Student: What is the target, and where does the binder sit?

Tutor: It is a helix-turn-helix domain-containing protein from an unclassified Polynucleobacter, possibly just one domain of it. The site is a largely helical, arginine-rich surface, met by both helices of a 74-residue minibinder.

Student: The target sequence is: MTIPPNNQTIQNLPVLVRLGGQITARRKALKIRAQSCAGAAGISRVTLHRIERGESTVNMGAYLQVCEVLDLHLGLVPLGNQGIEECAKQIAGPDTPHLRIKDYPQLKTLAWQLDEEGYLTDAEAISIYERNKRFLDLEHLENHERELMQRLTINRGMEQLFV

The starting binder is: SLEEILKEVDIESEIQYEILDFLEKELKKAKHSSSETRIRLKELIKRTYFIAGILDNIMKDLDKMIEEEKKRQQ

Modelled complex:
Amino acid sequence: MTIPPNNQTIQNLPVLVRLGGQITARRKALKIRAQSCAGAAGISRVTLHRIERGESTVNMGAYLQVCEVLDLHLGLVPLGNQGIEECAKQIAGPDTPHLRIKDYPQLKTLAWQLDEEGYLTDAEAISIYERNKRFLDLEHLENHERELMQRLTINRGMEQLFV
Amino acid sequence: SLEEILKEVDIESEIQYEILDFLEKELKKAKHSSSETRIRLKELIKRTYFIAGILDNIMKDLDKMIEEEKKRQQ
């Protein structure tokens, strides 16, 4: 399997924008001046501005330092009912965008709002399949898509959607 | 008081960062505009960062003065 080359560097992600907003909201709730927060985190006021905007070009260490100053913890939250199955997912490796939507006919139909040339992570594909399970046409599921869904079930903890 | 001055300078600094947000959005919108327009927006951004830096330095100086004043009163 070949991982598609659609992300060569870290880029602005919606999750970083949300994190930046949460940092701003926390700082203001604590009534801490931005200059004081930046000083306590060992960064410039300009770097704090970029963090609060969610810029991906700021290193992760700076985000972590600001969160520590503000008594915030960053962590990973498992998806769905996947507690014990998380060990198997860790063996499967990191979850990067690699599933081209147009290669999987039922996924393409369920993800009609997305560009079919786009790529999904395993987690994103799971979310689409699980949310739309009543629209799956299991009798016409192509073999390569069946293999994908089996891998997602076994290795990534997707709920069993087919017999 | 020095604390009141610090509060006012902090307000002015926050305004500069809001202006930076606006100018950076305008630069992104102008990516197909003339080279002159994009160069002028970049210069305005640079000037606004410079002003923000001055205000940030003034706040650092005010913090030091406030701390020194507290020590003299002991």

How should I read the outcomes?

Tutor: Every structure and binding outcome here is a computational estimate, with nothing measured. Each mutant is compared with the baseline, the best design so far.

Student: Binder Met59, on the second helix, rests against target Gln35. Would one expect M59E to bind less well than the start?

Tutor: No, one would expect better binding. Glu59 still meets Gln35 and adds a salt bridge to target Arg33, the likely source of the gain. Binder Glu14 also pairs with target Arg27. M59E joins the baseline.

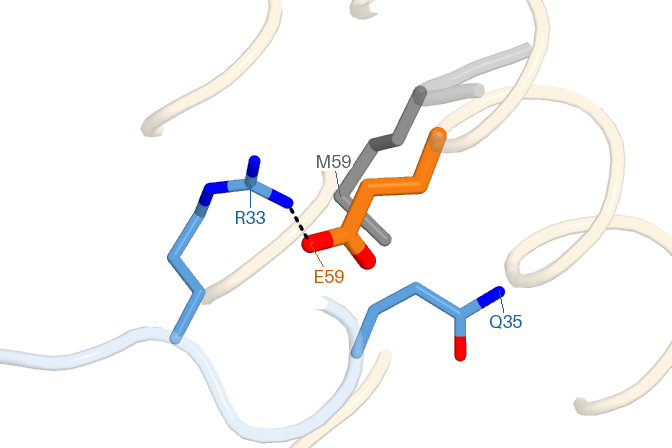
M59E beside target Arg33 and Gln35, with the old side chain gray, the new one orange and target residues blue. These views use one predicted model apiece and draw its polar contacts as dashes; the discussion ignores those that don't recur across predictions.

Student: Binder Glu59 now touches target Arg33 and Gln35. Is binding predicted to improve with E59H?

Tutor: No, it is predicted to worsen. Histidine keeps only Gln35, and the binder shifts, drawing its Leu6 and Asp10 off Arg33. A mostly neutral ring probably cannot replace the negative charge.

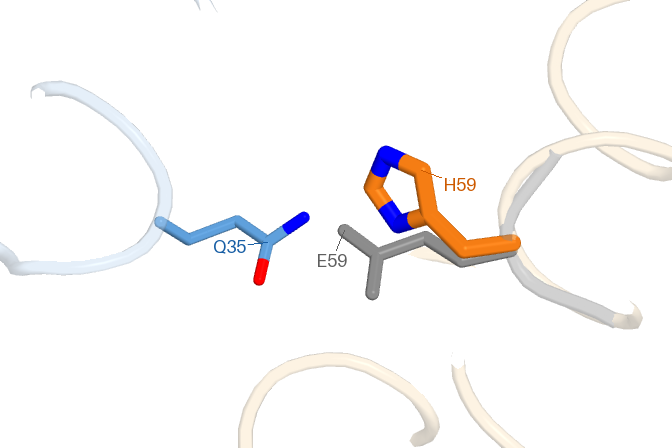
E59H near target Gln35, with the old binder laid onto the new pose.

Student: Binder Asp10, on the first helix, lies against target Arg33. Does D10W give better predicted affinity?

Tutor: No, about equal. Tryptophan also lies against Arg33, while the bridge from binder Glu14 to target Arg27 drops out. This position seems tolerant, but the baseline keeps Asp10.

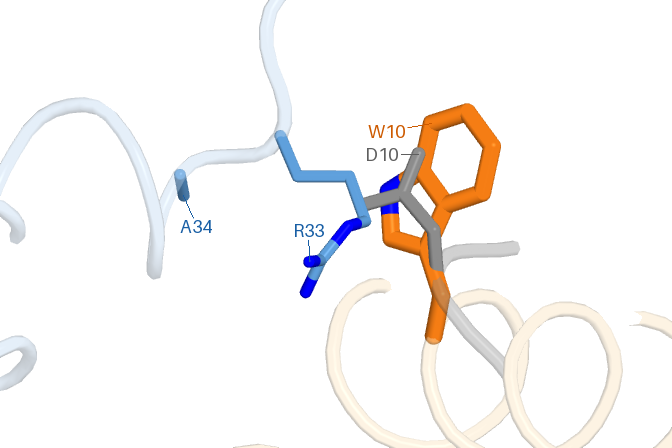
D10W beside target Arg33 and Ala34.

Student: Back at binder Glu59, with its bridge to target Arg33, is weaker binding predicted for E59L?

Tutor: Yes, weaker binding is predicted. Leucine touches target Gln35 but not Arg33. Methionine, histidine and leucine all trail glutamate, suggesting that charge matters more than packing here.

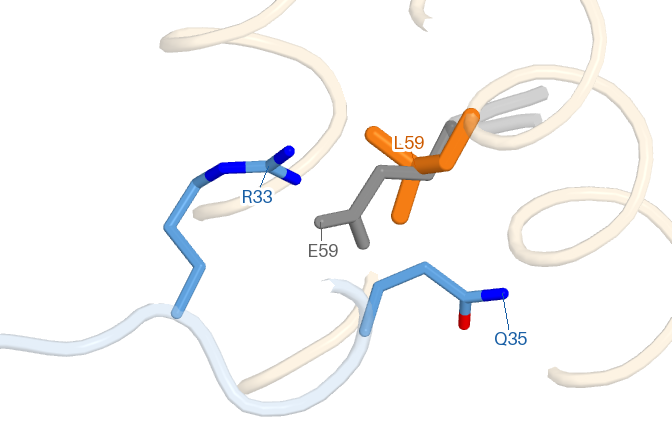
E59L beside target Arg33 and Gln35.

Student: Binder Tyr17 nestles against target Arg45, Val46 and His49. Is the binder expected to do better with Y17Q?

Tutor: No, far worse, and the prediction finds no reliable placement for it. New contacts therefore can't be described, but glutamine plausibly lacks the broad ring that covers this patch.

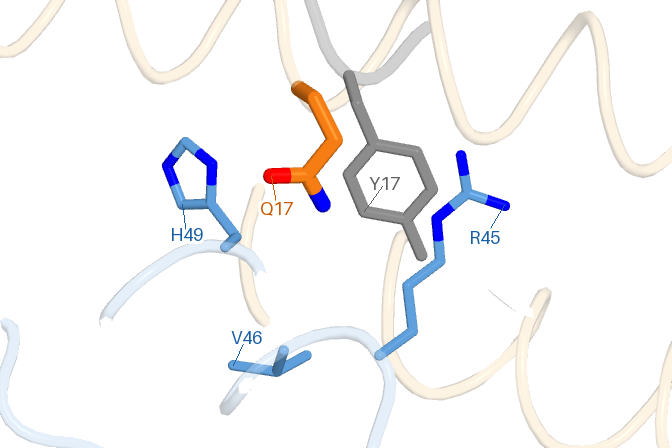
Y17Q with target Arg45, Val46 and His49.

Student: Binder Asp56, on the second helix, leans on target Arg45. Does D56N raise the computed affinity?

Tutor: No, it falls sharply, and the binder's position becomes uncertain. Asparagine is nearly the same shape, so the negative charge may matter, although Asp56 shows no actual salt bridge.

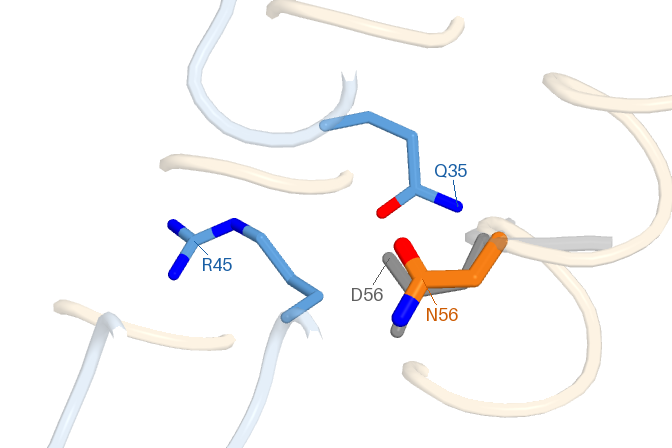
D56N near target Gln35 and Arg45, with the mutant laid onto the earlier design's pose.

Student: Binder Asp21 forms a salt bridge with target Arg53. Would one expect D21E to bind less well?

Tutor: No, comparable binding is expected. The longer glutamate only grazes target His49 and Arg53, and the contacts don't explain why that costs so little. Asp21 stays.

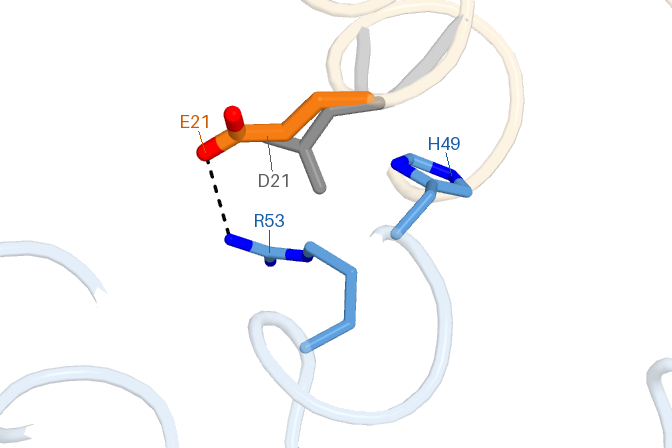
D21E beside target His49 and Arg53.

Student: Binder Lys25, on the first helix, has no lasting contact with the target. Is binding predicted to be better with K25N?

Tutor: Yes, far better. Asn25 hydrogen-bonds to target Arg53, binder Asp21 gains a backbone hydrogen bond with that arginine, and binder Lys28 reaches target Asn12. Replacing a positive charge near Arg53 with a hydrogen-bond acceptor probably helps in both respects. K25N is carried forward.

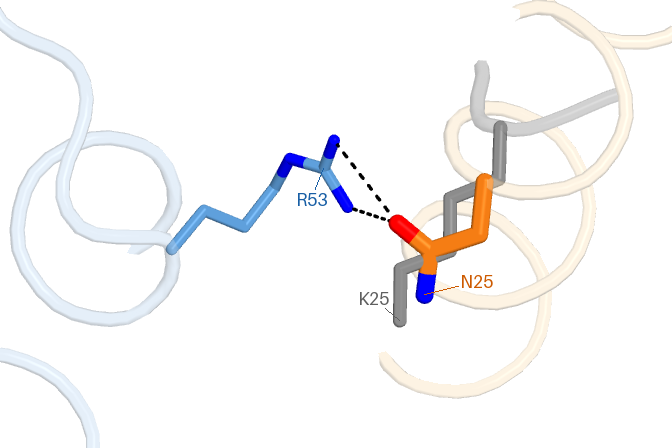
K25N beside target Arg53.

Student: Binder Lys28 hydrogen-bonds to target Asn12 and sits near target Arg53. Does K28E give better modelled affinity?

Tutor: Yes, better. Glu28 makes no stable contact, so the gain likely comes from removing repulsion with Arg53, outweighing the lost hydrogen bond. The baseline now carries M59E, K25N and K28E.

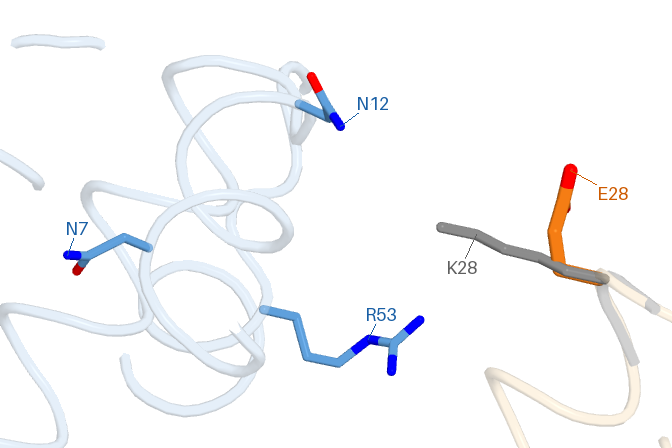
K28E with target Asn7, Asn12 and Arg53.

Student: Binder Leu6, early in the first helix, presses on target Arg33. Is weaker binding expected from L6N?

Tutor: Yes, weaker binding is expected. Asn6 hardly reaches Arg33, and the baseline's salt bridges from binder Glu14 to target Arg27 and binder Glu18 to target Lys28 disappear. Leucine probably suits the nonpolar stem of Arg33 better.

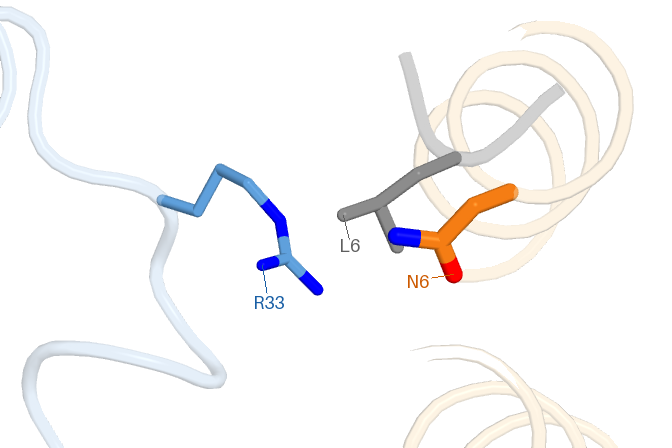
L6N beside target Arg33.

Student: Binder Asp21 now has both a salt bridge and a backbone hydrogen bond with target Arg53. Is D21E predicted to help on this baseline?

Tutor: No, here it is predicted to hurt. Glu21 keeps the bridge but loses the hydrogen bond, and binder Glu18 lets go of target Lys28. That hydrogen bond was absent in the earlier comparison, which may explain why the extra length was harmless then.

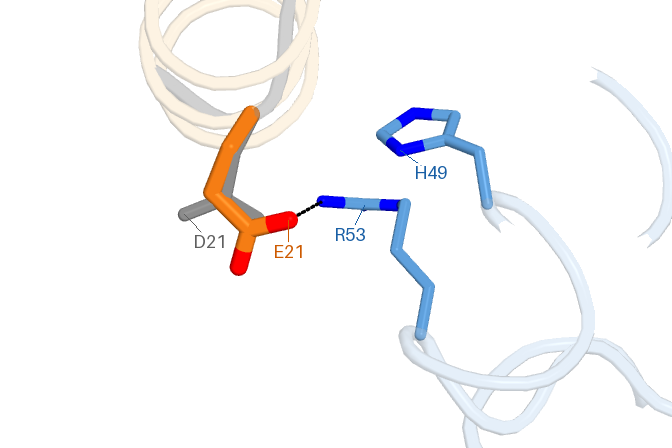
D21E beside target His49 and Arg53, with the old binder laid onto the new pose.

Student: Binder Tyr17 currently rests on target Arg45 and His49. Does Y17L improve the predicted affinity?

Tutor: No, it is much poorer. Leucine touches both, plus target Val46, but the binder moves and loses its bridges to target Arg27 and Lys28. With glutamine also faring badly, tyrosine's large, flat side chain seems to set how the helix sits.

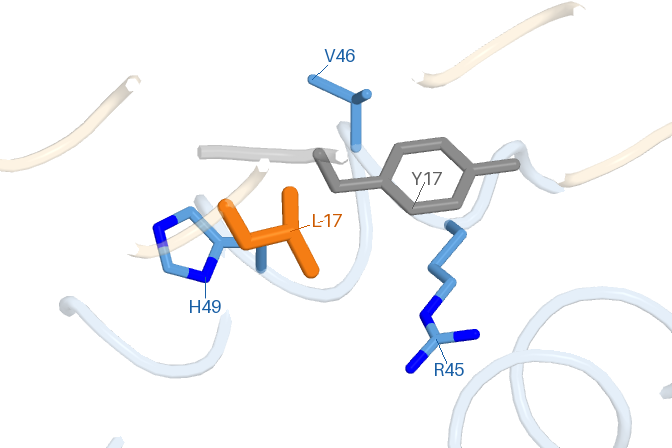
Y17L with target Arg45, Val46 and His49.

Student: Binder Asp63, on the second helix, is salt-bridged to target Arg33. Would one expect D63N to bind less well?

Tutor: Yes, weaker binding is expected. Asn63 holds no steady contact. Binder Asp10 pairs with Arg33 instead, but binder Leu6 leaves it, and the bridges to target Arg27 and Lys28 go. The charge at 63 appears hard to replace.

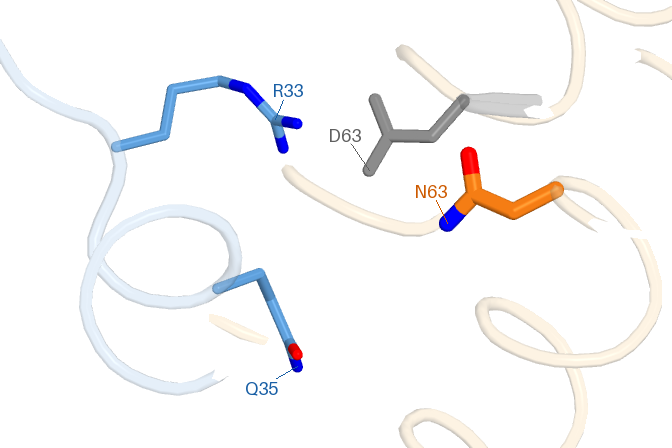
D63N near target Arg33 and Gln35.

Student: Nearby, binder Lys60 lies along target Gln35. Is binding modelled to be better with K60V?

Tutor: No, far worse, with no trustworthy pose. Valine is short and less favorable in a helix, so lost reach or a disturbed helix could be responsible, but the contacts can't settle it.

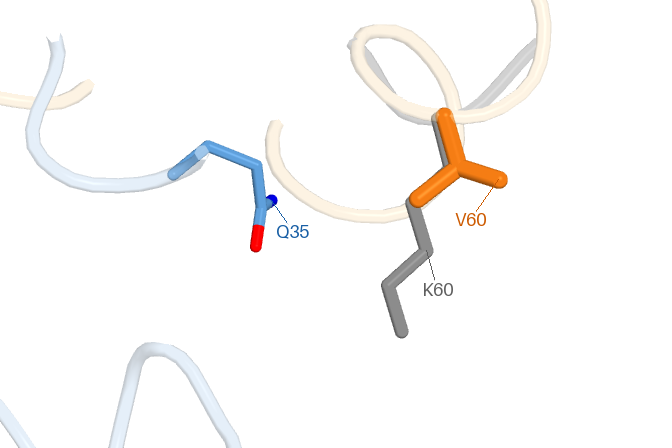
K60V near target Gln35, with the mutant laid onto the earlier design's pose.

Student: Binder Tyr49, on the second helix, touches target Val46 and His49. Does Y49H give higher computed affinity?

Tutor: No, lower. The new histidine just brushes Val46 and loses the target's His49. Its smaller, more polar ring probably covers this patch less well.

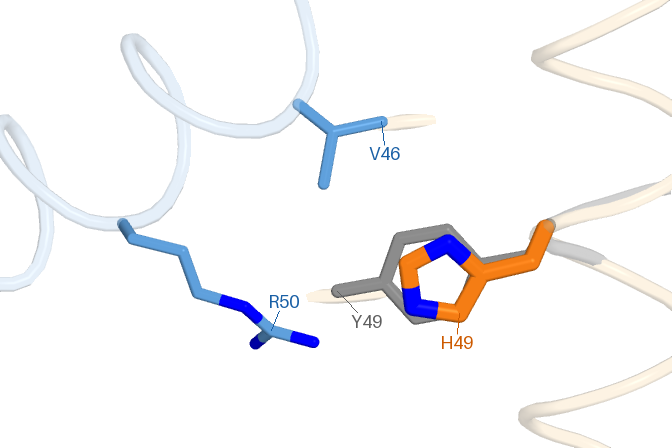
Y49H near target Val46 and Arg50, with the old binder laid onto the new pose.

Student: Binder Asp56 touches target Arg45 and now shares a backbone hydrogen bond with target Gln35. Is weaker binding predicted for D56W?

Tutor: Yes, much weaker binding is predicted. Trp56 leans on Gln35 but gives up both original interactions, and binder Lys60 and Tyr49 lose contacts too. Bulk may contribute, though asparagine's result suggests the missing charge also matters.

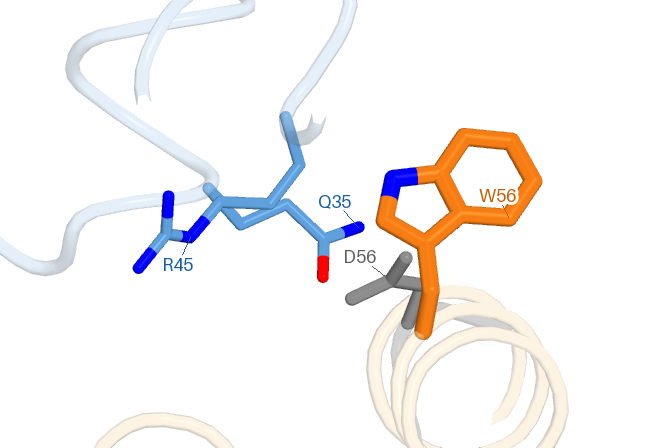
D56W beside target Gln35 and Arg45.

Student: Binder Leu20, on the first helix, only skims target His49. Is L20F predicted to bind better?

Tutor: No, far worse. Phe20 finds no regular partner, while binder Asp21 loses its backbone hydrogen bond with target Arg53 and binder Glu24 its hydrogen bond to His49. The ring may disturb its neighbors, though its own contacts don't explain so large a drop.

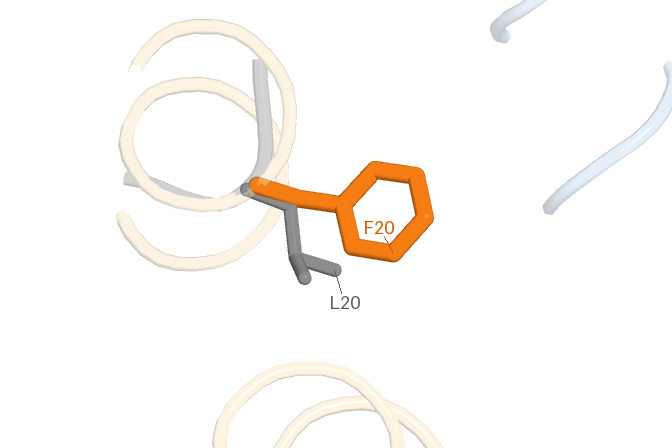
L20F, with the old binder laid onto the new pose and no target residue close enough to draw.

Student: Binder Glu24 also bridges to target Arg53, and sits near the like charge of target Glu55. Does E24K give better predicted affinity?

Tutor: No, far poorer. Lys24 still hydrogen-bonds to target His49 and now pairs with Glu55, but it brings a positive charge beside Arg53. As positions 25 and 28 suggested, suiting that arginine seems to take priority.

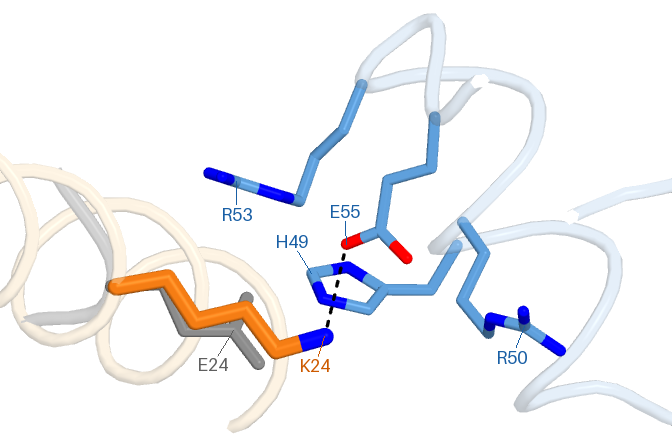
E24K with target His49, Arg50, Arg53 and Glu55.

Student: Returning to binder Asp63 and its bridge to target Arg33, would one expect D63F to bind less well?

Tutor: Yes, far weaker binding is expected. Phenylalanine scarcely meets Arg33, binder Asp10 slips off it, and the bridges to target Arg27 and Lys28 vanish. Like asparagine it lacks the charge, and its bulk may add to the cost.

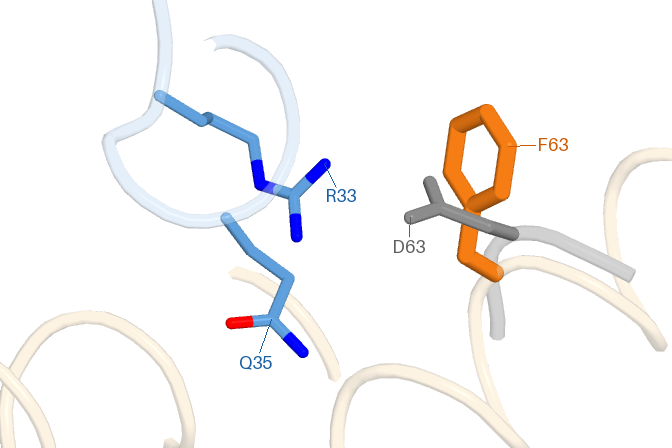
D63F near target Arg33 and Gln35.

Student: Which design is best overall?

Tutor: The one carrying M59E, K25N and K28E. It has a confidently modelled interface and is predicted to bind far better than the start.

Its sequence is: SLEEILKEVDIESEIQYEILDFLENELEKAKHSSSETRIRLKELIKRTYFIAGILDNIEKDLDKMIEEEKKRQQ

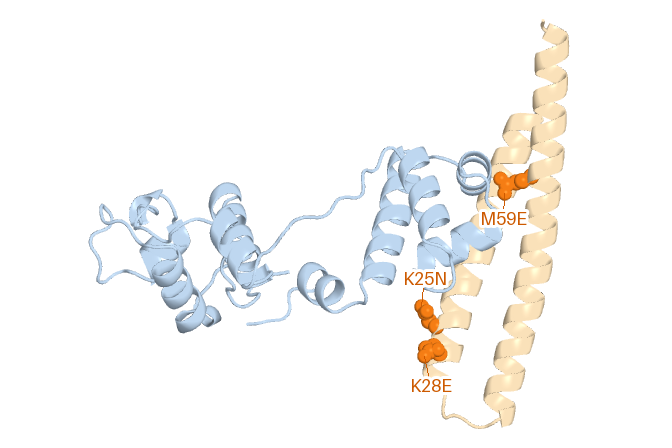
The final complex, with the target pale blue, the binder pale orange and the side chains that differ from the start as orange spheres.

Student: So what does this target want from a binder?

Tutor: The predictions favor acidic and polar groups around its arginines. Target Arg33 is best served by binder Glu59 and Asp63, with nonpolar Leu6 alongside, while binder position 10 accepts either aspartate or tryptophan. Target Arg53 suits binder Asp21, Glu24 and Asn25, with glutamate preferred to lysine at 28. Binder Glu14 and Glu18 pair with target Arg27 and Lys28, though neither was changed directly.

The patch of target Arg45, Val46 and His49 favors the large rings of binder Tyr17 and Tyr49. Binder Asp56 and Lys60 are worth keeping beside target Gln35.

The predictions argue against lysines near target Arg53, against neutralizing binder positions 56, 59 or 63, and against shrinking either tyrosine or Lys60. They also disfavor bulky rings at binder positions 20, 56 and 63.